Biochemist: How does a binder cover a surface where aliphatic and aromatic side chains sit among amides and charges, all giving up water as the interface forms? Our target is the VASt domain of the uncharacterized PH domain-containing protein C19A8.02 from Schizosaccharomyces pombe.

Its sequence is: LDDIVFDRVYNVSTKALFHIVFGDRSTVLSGAYNLHGVDDVEFLPWGKDPKTNLSRRYINYKVYNYDQEGQCQSYHYEDCQIMDVRNDYHLYIMTWLHHSWTLPYRDYFKIVTKTSISHLRREKSRLLISVGLEWIVKPFAISKVIEAECRKLAIKYIKTEVNFLEKATR

The starting minibinder, of 89 residues, is: MSKEEKKEKIQKKYLKKLRKVIKGLPKEQRDRLEKIMKTMKNLENDKEFELMISALNIFFKEDLSDDKKELKKKIIKVFREAWKELKKV

Computed backbone of the complex, before any changes:
Amino acid sequence: LDDIVFDRVYNVSTKALFHIVFGDRSTVLSGAYNLHGVDDVEFLPWGKDPKTNLSRRYINYKVYNYDQEGQCQSYHYEDCQIMDVRNDYHLYIMTWLHHSWTLPYRDYFKIVTKTSISHLRREKSRLLISVGLEWIVKPFAISKVIEAECRKLAIKYIKTEVNFLEKATR
Amino acid sequence: MSKEEKKEKIQKKYLKKLRKVIKGLPKEQRDRLEKIMKTMKNLENDKEFELMISALNIFFKEDLSDDKKELKKKIIKVFREAWKELKKV
Repeated sequence: LDDIVFDRVYNVSTKALFHIVFGDRSTVLSGAYNLHGVDDVEFLPWGKDPKTNLSRRYINYKVYNYDQEGQCQSYHYEDCQIMDVRNDYHLYIMTWLHHSWTLPYRDYFKIVTKTSISHLRREKSRLLISVGLEWIVKPFAISKVIEAECRKLAIKYIKTEVNFLEKATR
Repeated sequence: MSKEEKKEKIQKKYLKKLRKVIKGLPKEQRDRLEKIMKTMKNLENDKEFELMISALNIFFKEDLSDDKKELKKKIIKVFREAWKELKKV
């Protein structure tokens, strides 16, 4: 991944931290989505990706963005979370593909967030979050500008997620 | 005047226009919007301009509140007018 934007140690087990952030009862992700102004958020249940056999789930929502004529349009979009690694005692690696940031032209790039939760010792684990951009159609002139803006927004979203996480780990 | 000089002149014109529209924003936000405008002379086609709109929408989500809808529309209009002139060169 291109850039590490968050790295912190928590005084909880690896499995406990995973469930706080990504578990079925977690409000961390839903809180982050709601704070950033998407509508009709629905977290679909975990399933298996038929190509990779990895666990994955989809998150559906509406996004309002401005088109090139200056009109605010409603778009229906779908994020994907993929469990790259699940080892309850040692390591979780999650990939999160964000499509809302590519609007109105989702065919051009995807924002990729990788979250790593790793074991340090008993009741101590490390949360590491990195953000990258995967180009589908890479434009020469503006790719650096889009990457810079995506990084700034990603840091803001991750800080919001962390605030919810800090409340949940009290 | 060369093609590049014509594009530079157009970009300077619209950078001035953008500055008037965004005068009320904090300096950091103004600087970022100006940086985005400065890439306009290098756009090659309408598809790249469409991606410029994506960059603006990303900035809007990060830095501008929802109650600034008219400002967002004005900003897009400046970029659209700039592109209309730039593509003629």

Structural biologist: It needs to bury nonpolar surface while finding partners for polar groups. The structures and binding effects I describe are all computed, and would take experiments to confirm. Each variant is compared with the parent sequence, meaning the best binder so far.

Biochemist: How should Glu28Gln rank against the starting sequence?

Structural biologist: Far below it, by prediction. Glu28, on binder helix 2, only grazes target Lys152, yet the variant has no reliable bound position. So faint a contact doesn't explain the drop.

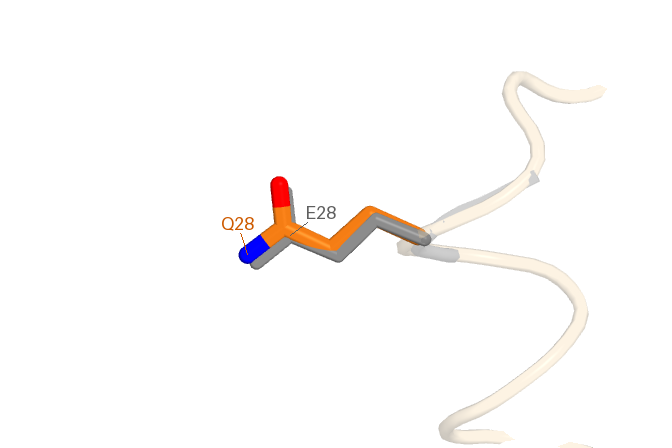
Glu28Gln, with the old binder overlaid on the new pose: old side chain gray, new orange, and target residues, blue elsewhere, too distant to draw. Dashes in these pictures mark polar contacts in a single prediction; a bond that most other predictions lack is treated as absent in the text.

Biochemist: Would Glu28Tyr with Glu50Leu make a stronger or weaker binder?

Structural biologist: Stronger in the model, so this becomes the parent sequence. On helix 3, Leu50 keeps the glutamate's contact with target Tyr105 and adds Gln68, while binder Arg80 stops packing against target Glu69. Tyr28 has no stable partner. Leucine may bury more surface, but neither mutation is tested alone.

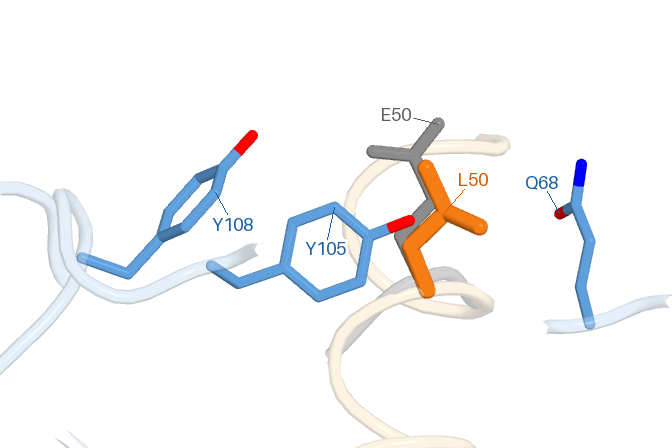
Glu50Leu beside target Gln68, Tyr105 and Tyr108.

Biochemist: Do Asn42Ile, Leu50Thr and Ile53Arg damage the interface?

Structural biologist: Yes, predicted binding suffers badly, and no convincing complex forms. Asn42 only brushes target Ala141, but Leu50 and Ile53 together cover target Asp67, Gln68 and Tyr105. Shrinking one and charging the other may disrupt that packing.

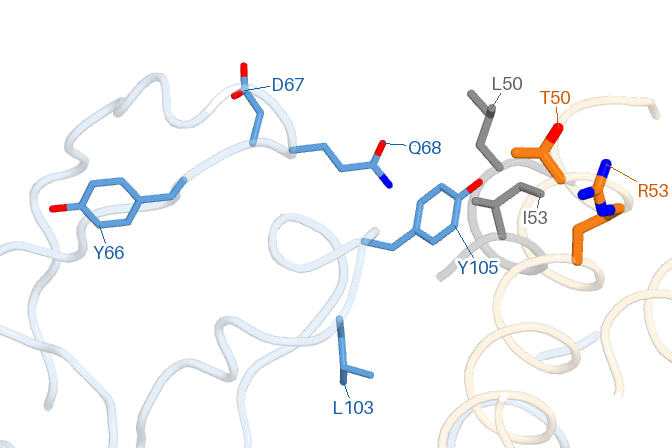
Leu50Thr and Ile53Arg near target Asp67, Gln68 and Tyr105.

Biochemist: Which binds more strongly, Ala55Ile or the parent sequence?

Structural biologist: Probably the parent, as modelled. Isoleucine on helix 3 presses against target Val145, Ile146 and Glu149, which alanine hardly reaches, but binder Met52 loses target Ile142. Despite other new contacts, the extra bulk may shift how the helix sits.

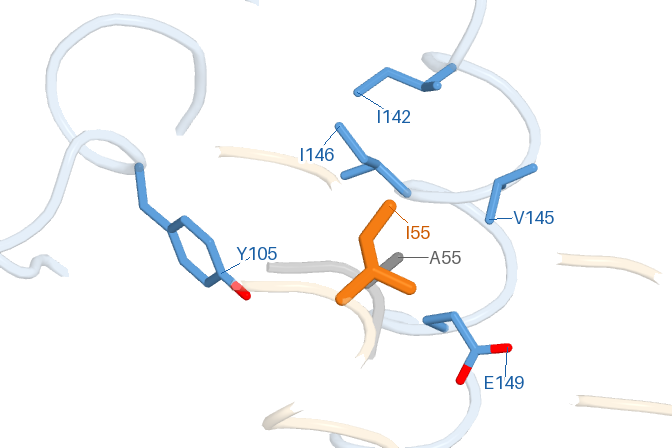
Ala55Ile facing target Val145, Ile146 and Glu149.

Biochemist: Is binding gained or reduced with Lys72Ile?

Structural biologist: Gained, in the prediction, and the mutation is carried forward. Both side chains reach from helix 4 to target Tyr66. Isoleucine plausibly gives the ring a firmer nonpolar partner than flexible lysine, although binder Glu62 loses its packing against target Lys156.

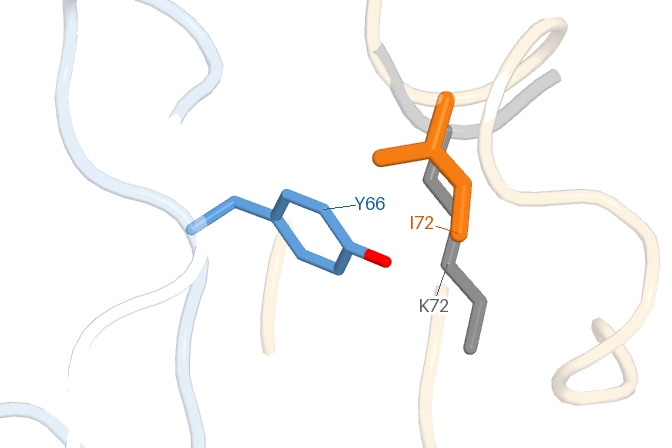
Lys72Ile beside target Tyr66.

Biochemist: Is Leu50Glu with Ser54Phe and Lys61Glu a gain-of-binding variant?

Structural biologist: No, it is expected to lose binding. Phe54 extends beyond target Tyr105 to Phe109, Ile146 and Cys150, but Glu50 gives up leucine's packing. Glu61 trades lysine's hydrogen bonds with target Tyr64, Asn65 and Lys156 for one with Tyr157. Those losses may outweigh the added burial.

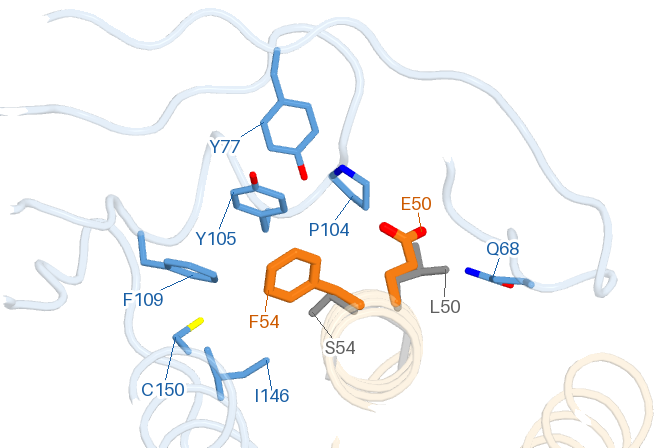
Ser54Phe and Leu50Glu among target Gln68, Tyr105, Phe109 and Ile146.

Biochemist: Where does Leu50Trp with Ile72Ser rank?

Structural biologist: Far below the parent sequence, with no dependable docking predicted. Tryptophan may crowd leucine's place by target Gln68 and Tyr105, while serine offers target Tyr66 little nonpolar surface. Either could be responsible.

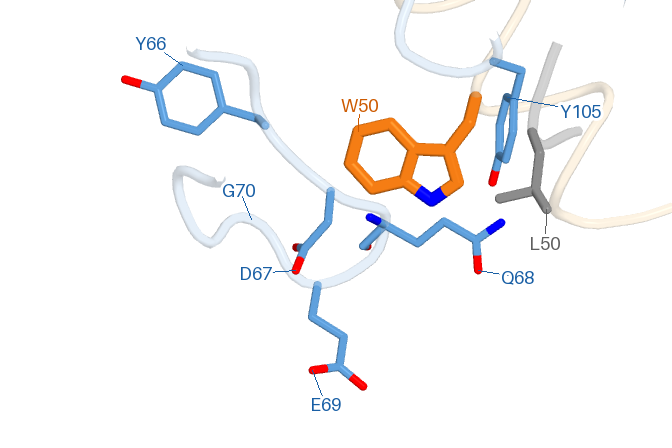
Leu50Trp near target Tyr66, Gln68 and Tyr105.

Biochemist: Would you call Leu43Ile with Ile53Thr stronger or weaker?

Structural biologist: Much weaker, as computed, with its placement uncertain. Leu43, in a loop, only skims target Ala141 and Ile142, whereas Ile53 rests on target Gln68. The smaller, polar threonine may cover it poorly, though the loop mutation could matter too.

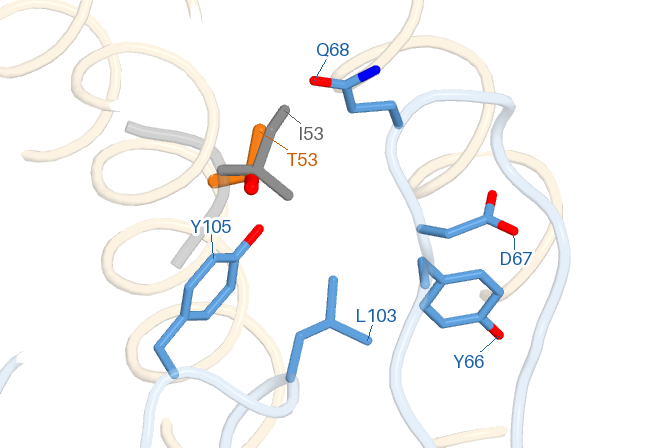
Ile53Thr near target Asp67, Gln68 and Tyr105.

Biochemist: Does Glu44Leu harm the interface?

Structural biologist: No, predicted binding holds about level, and the parent sequence stays. This loop position goes from grazing target Phe140 to lying against it, while binder Ser54 loses target Tyr105. The changes may cancel.

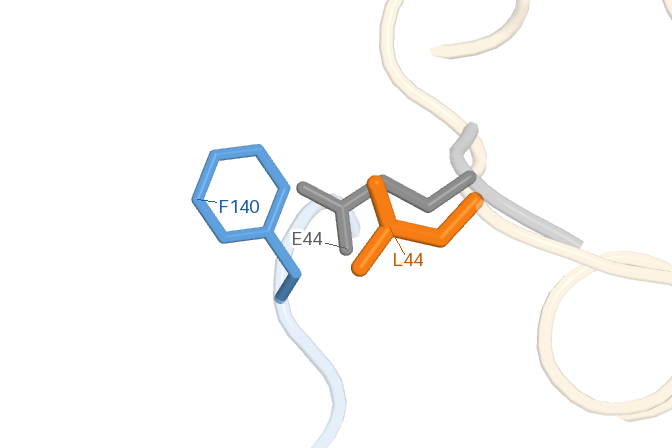
Glu44Leu beside target Phe140.

Biochemist: Between Ser54Thr and the parent sequence, which binds better?

Structural biologist: Neither; they look equivalent in the model, so serine stays. Threonine keeps target Tyr105 and adds Leu103, but binder Ile58 loses target Cys150. The extra methyl seems merely tolerated.

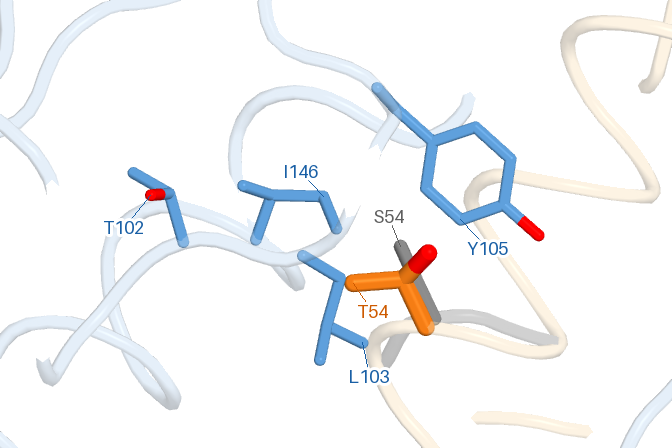
Ser54Thr near target Leu103 and Tyr105.

Biochemist: Do Arg32Tyr, Ile53Leu and Lys73Tyr raise or reduce binding?

Structural biologist: They sharply reduce predicted binding. Leu53 adds target Asp67 and Tyr73 settles on target Gly70, but Tyr32, on helix 2, replaces a salt bridge to target Glu149 with a hydrogen bond and packing. Binder Lys61 also loses its bonds to target Tyr64 and Asn65. Extra packing apparently cannot replace those polar pairings.

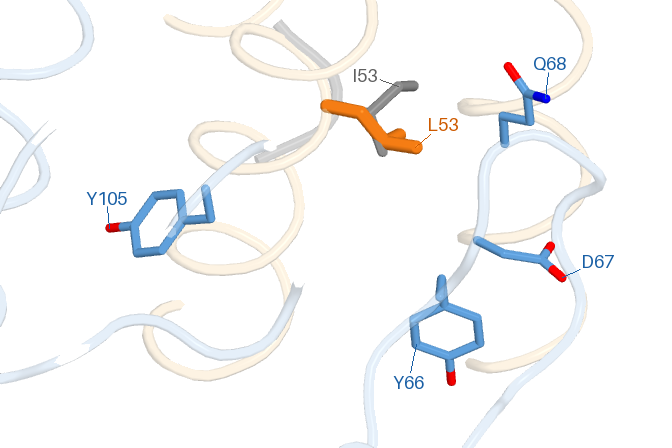
Ile53Leu beside target Asp67 and Gln68.

Biochemist: Should Ala55Arg with Lys61Phe and Glu62Tyr count as a gain?

Structural biologist: No, the prediction is a large loss, without a credible bound arrangement. Phenylalanine cannot make Lys61's side-chain hydrogen bonds, arginine may crowd alanine's place near target Val145, and tyrosine adds bulk where Glu62 meets target Lys152 and Leu153. Their effects can't be separated.

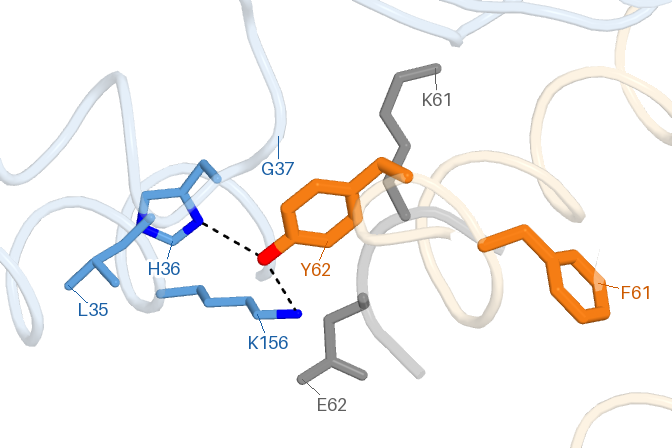
Glu62Tyr and Lys61Phe, with the old binder overlaid on the new pose, near target Leu35, His36, Gly37 and Lys156.

Biochemist: How does Ser54Asn with Ile72Phe rank?

Structural biologist: Below the parent sequence in predicted binding. Asn54 leaves target Tyr105 for Leu103 and a hydrogen bond to the Trp101 backbone, while Phe72 still meets target Tyr66. These contacts give no clear cause.

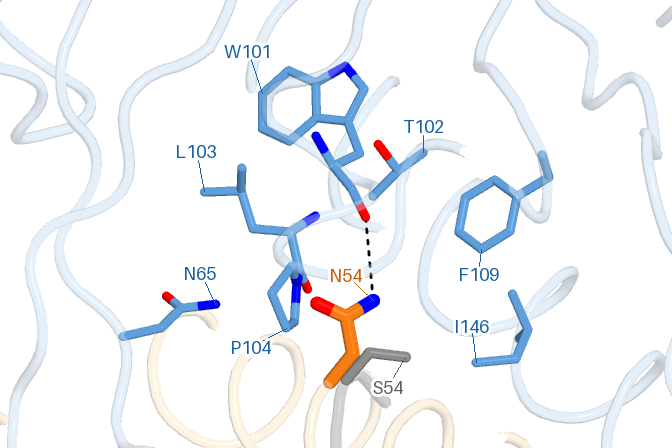
Ser54Asn near target Trp101 and Leu103.

Biochemist: Would Arg32His be stronger or weaker?

Structural biologist: Weaker, by prediction. Histidine touches and hydrogen-bonds to target Glu149, but loses arginine's salt bridge and its packing against target Lys152. This single mutation suggests that a long, positive side chain is worth having even beside that lysine's like charge, consistent with the tyrosine variant.

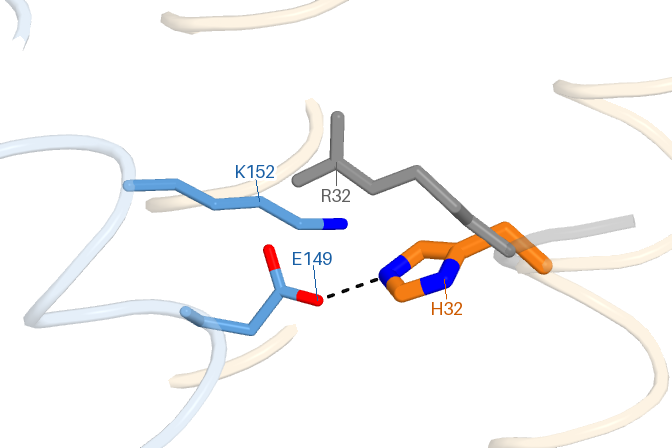
Arg32His beside target Glu149 and Lys152.

Biochemist: Do Phe59Arg and Lys61Val hurt the interface?

Structural biologist: Yes, modelled binding suffers greatly, and the binder cannot be placed with confidence. Valine cannot reproduce lysine's hydrogen bonds to target Tyr64 and Asn65. Phe59 scarcely meets target Glu149, though a charge there might disturb the binder's own fold.

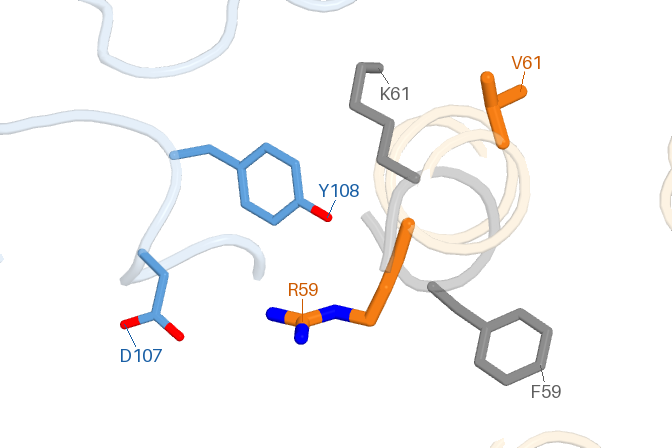
Lys61Val and Phe59Arg, with the old binder overlaid on the new pose, near target Asp107 and Tyr108.

Biochemist: Which binds more strongly, the parent sequence or Leu50Asp with Met52Ala and Glu62Thr?

Structural biologist: The variant is predicted to, and it becomes the parent. Asp50 swaps leucine's packing for a hydrogen bond to target Gln68 and contact with Pro104. Ala52 largely releases target Ile142, while binder Thr39 picks up that residue and target Val145. Thr62 gives up packing against target Lys152 and Leu153, and its backbone bonds to Lys156. The helices may seat better, but no single mutation earns the credit.

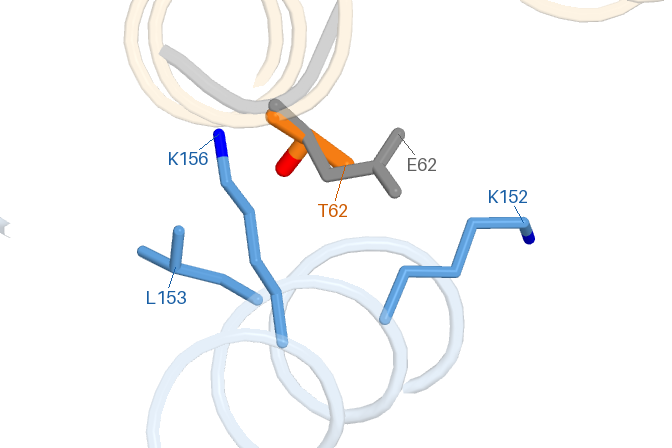
Glu62Thr near target Lys152, Leu153 and Lys156.

Biochemist: Is Asn42Asp with Lys74Glu and Arg80Lys a gain-of-binding variant?

Structural biologist: No, it probably loses binding in the model. Positions 42 and 74 remain marginal to the interface. On helix 4, Lys80 keeps the salt bridge to target Glu69 but lacks arginine's hydrogen bond to the Gln68 backbone, and binder Asn57 stops packing against target Tyr66. Both losses may contribute.

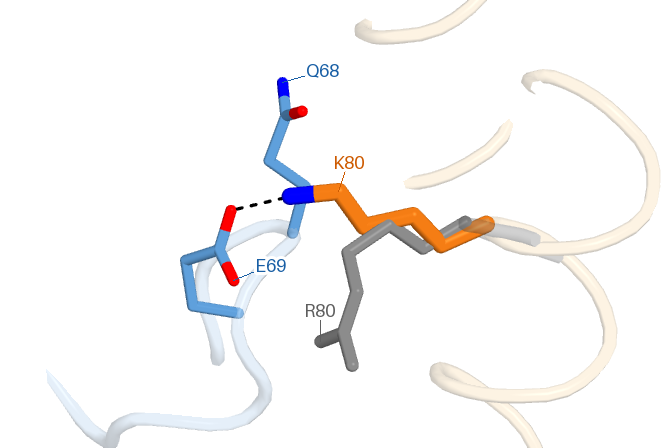
Arg80Lys beside target Gln68 and Glu69.

Biochemist: Which design ranks highest overall?

Structural biologist: The one carrying Glu28Tyr, Glu50Asp, Met52Ala, Glu62Thr and Lys72Ile. It is predicted to bind far better than the start, with a confidently modelled interface.

Its sequence is: MSKEEKKEKIQKKYLKKLRKVIKGLPKYQRDRLEKIMKTMKNLENDKEFDLAISALNIFFKTDLSDDKKELIKKIIKVFREAWKELKKV

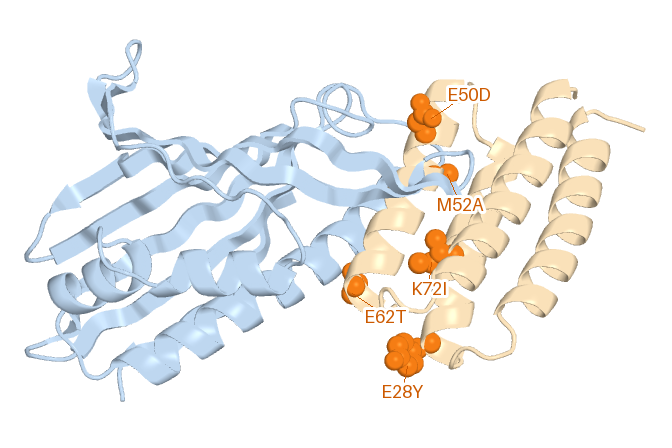
The final complex, target pale blue and binder pale orange, with side chains that differ from the start as orange spheres.

Biochemist: So what does this target want from a binder?

Structural biologist: The predictions favor nonpolar packing framed by specific polar pairs. Binder Leu51 covers target Tyr108, Pro139 and Ile142, binder Ile58 meets target Cys150 and Leu153, and binder Asn57 bonds to the target Tyr66 backbone, though none of these three is varied. Single mutations support isoleucine at 72 against target Tyr66, arginine at 32 for target Glu149, and probably a small residue at 55.

Combined mutations suggest, less directly, lysine at 61 to donate hydrogen bonds to target Tyr64 and Asn65, isoleucine at 53 and aspartate at 50 around target Gln68, and perhaps arginine at 80 by target Glu69. The predictions argue against removing those donors, putting polar residues at 53 or 72, or using glutamine at 28. They also caution against adding bulk just for contact, since several variants gain new partners yet rank lower.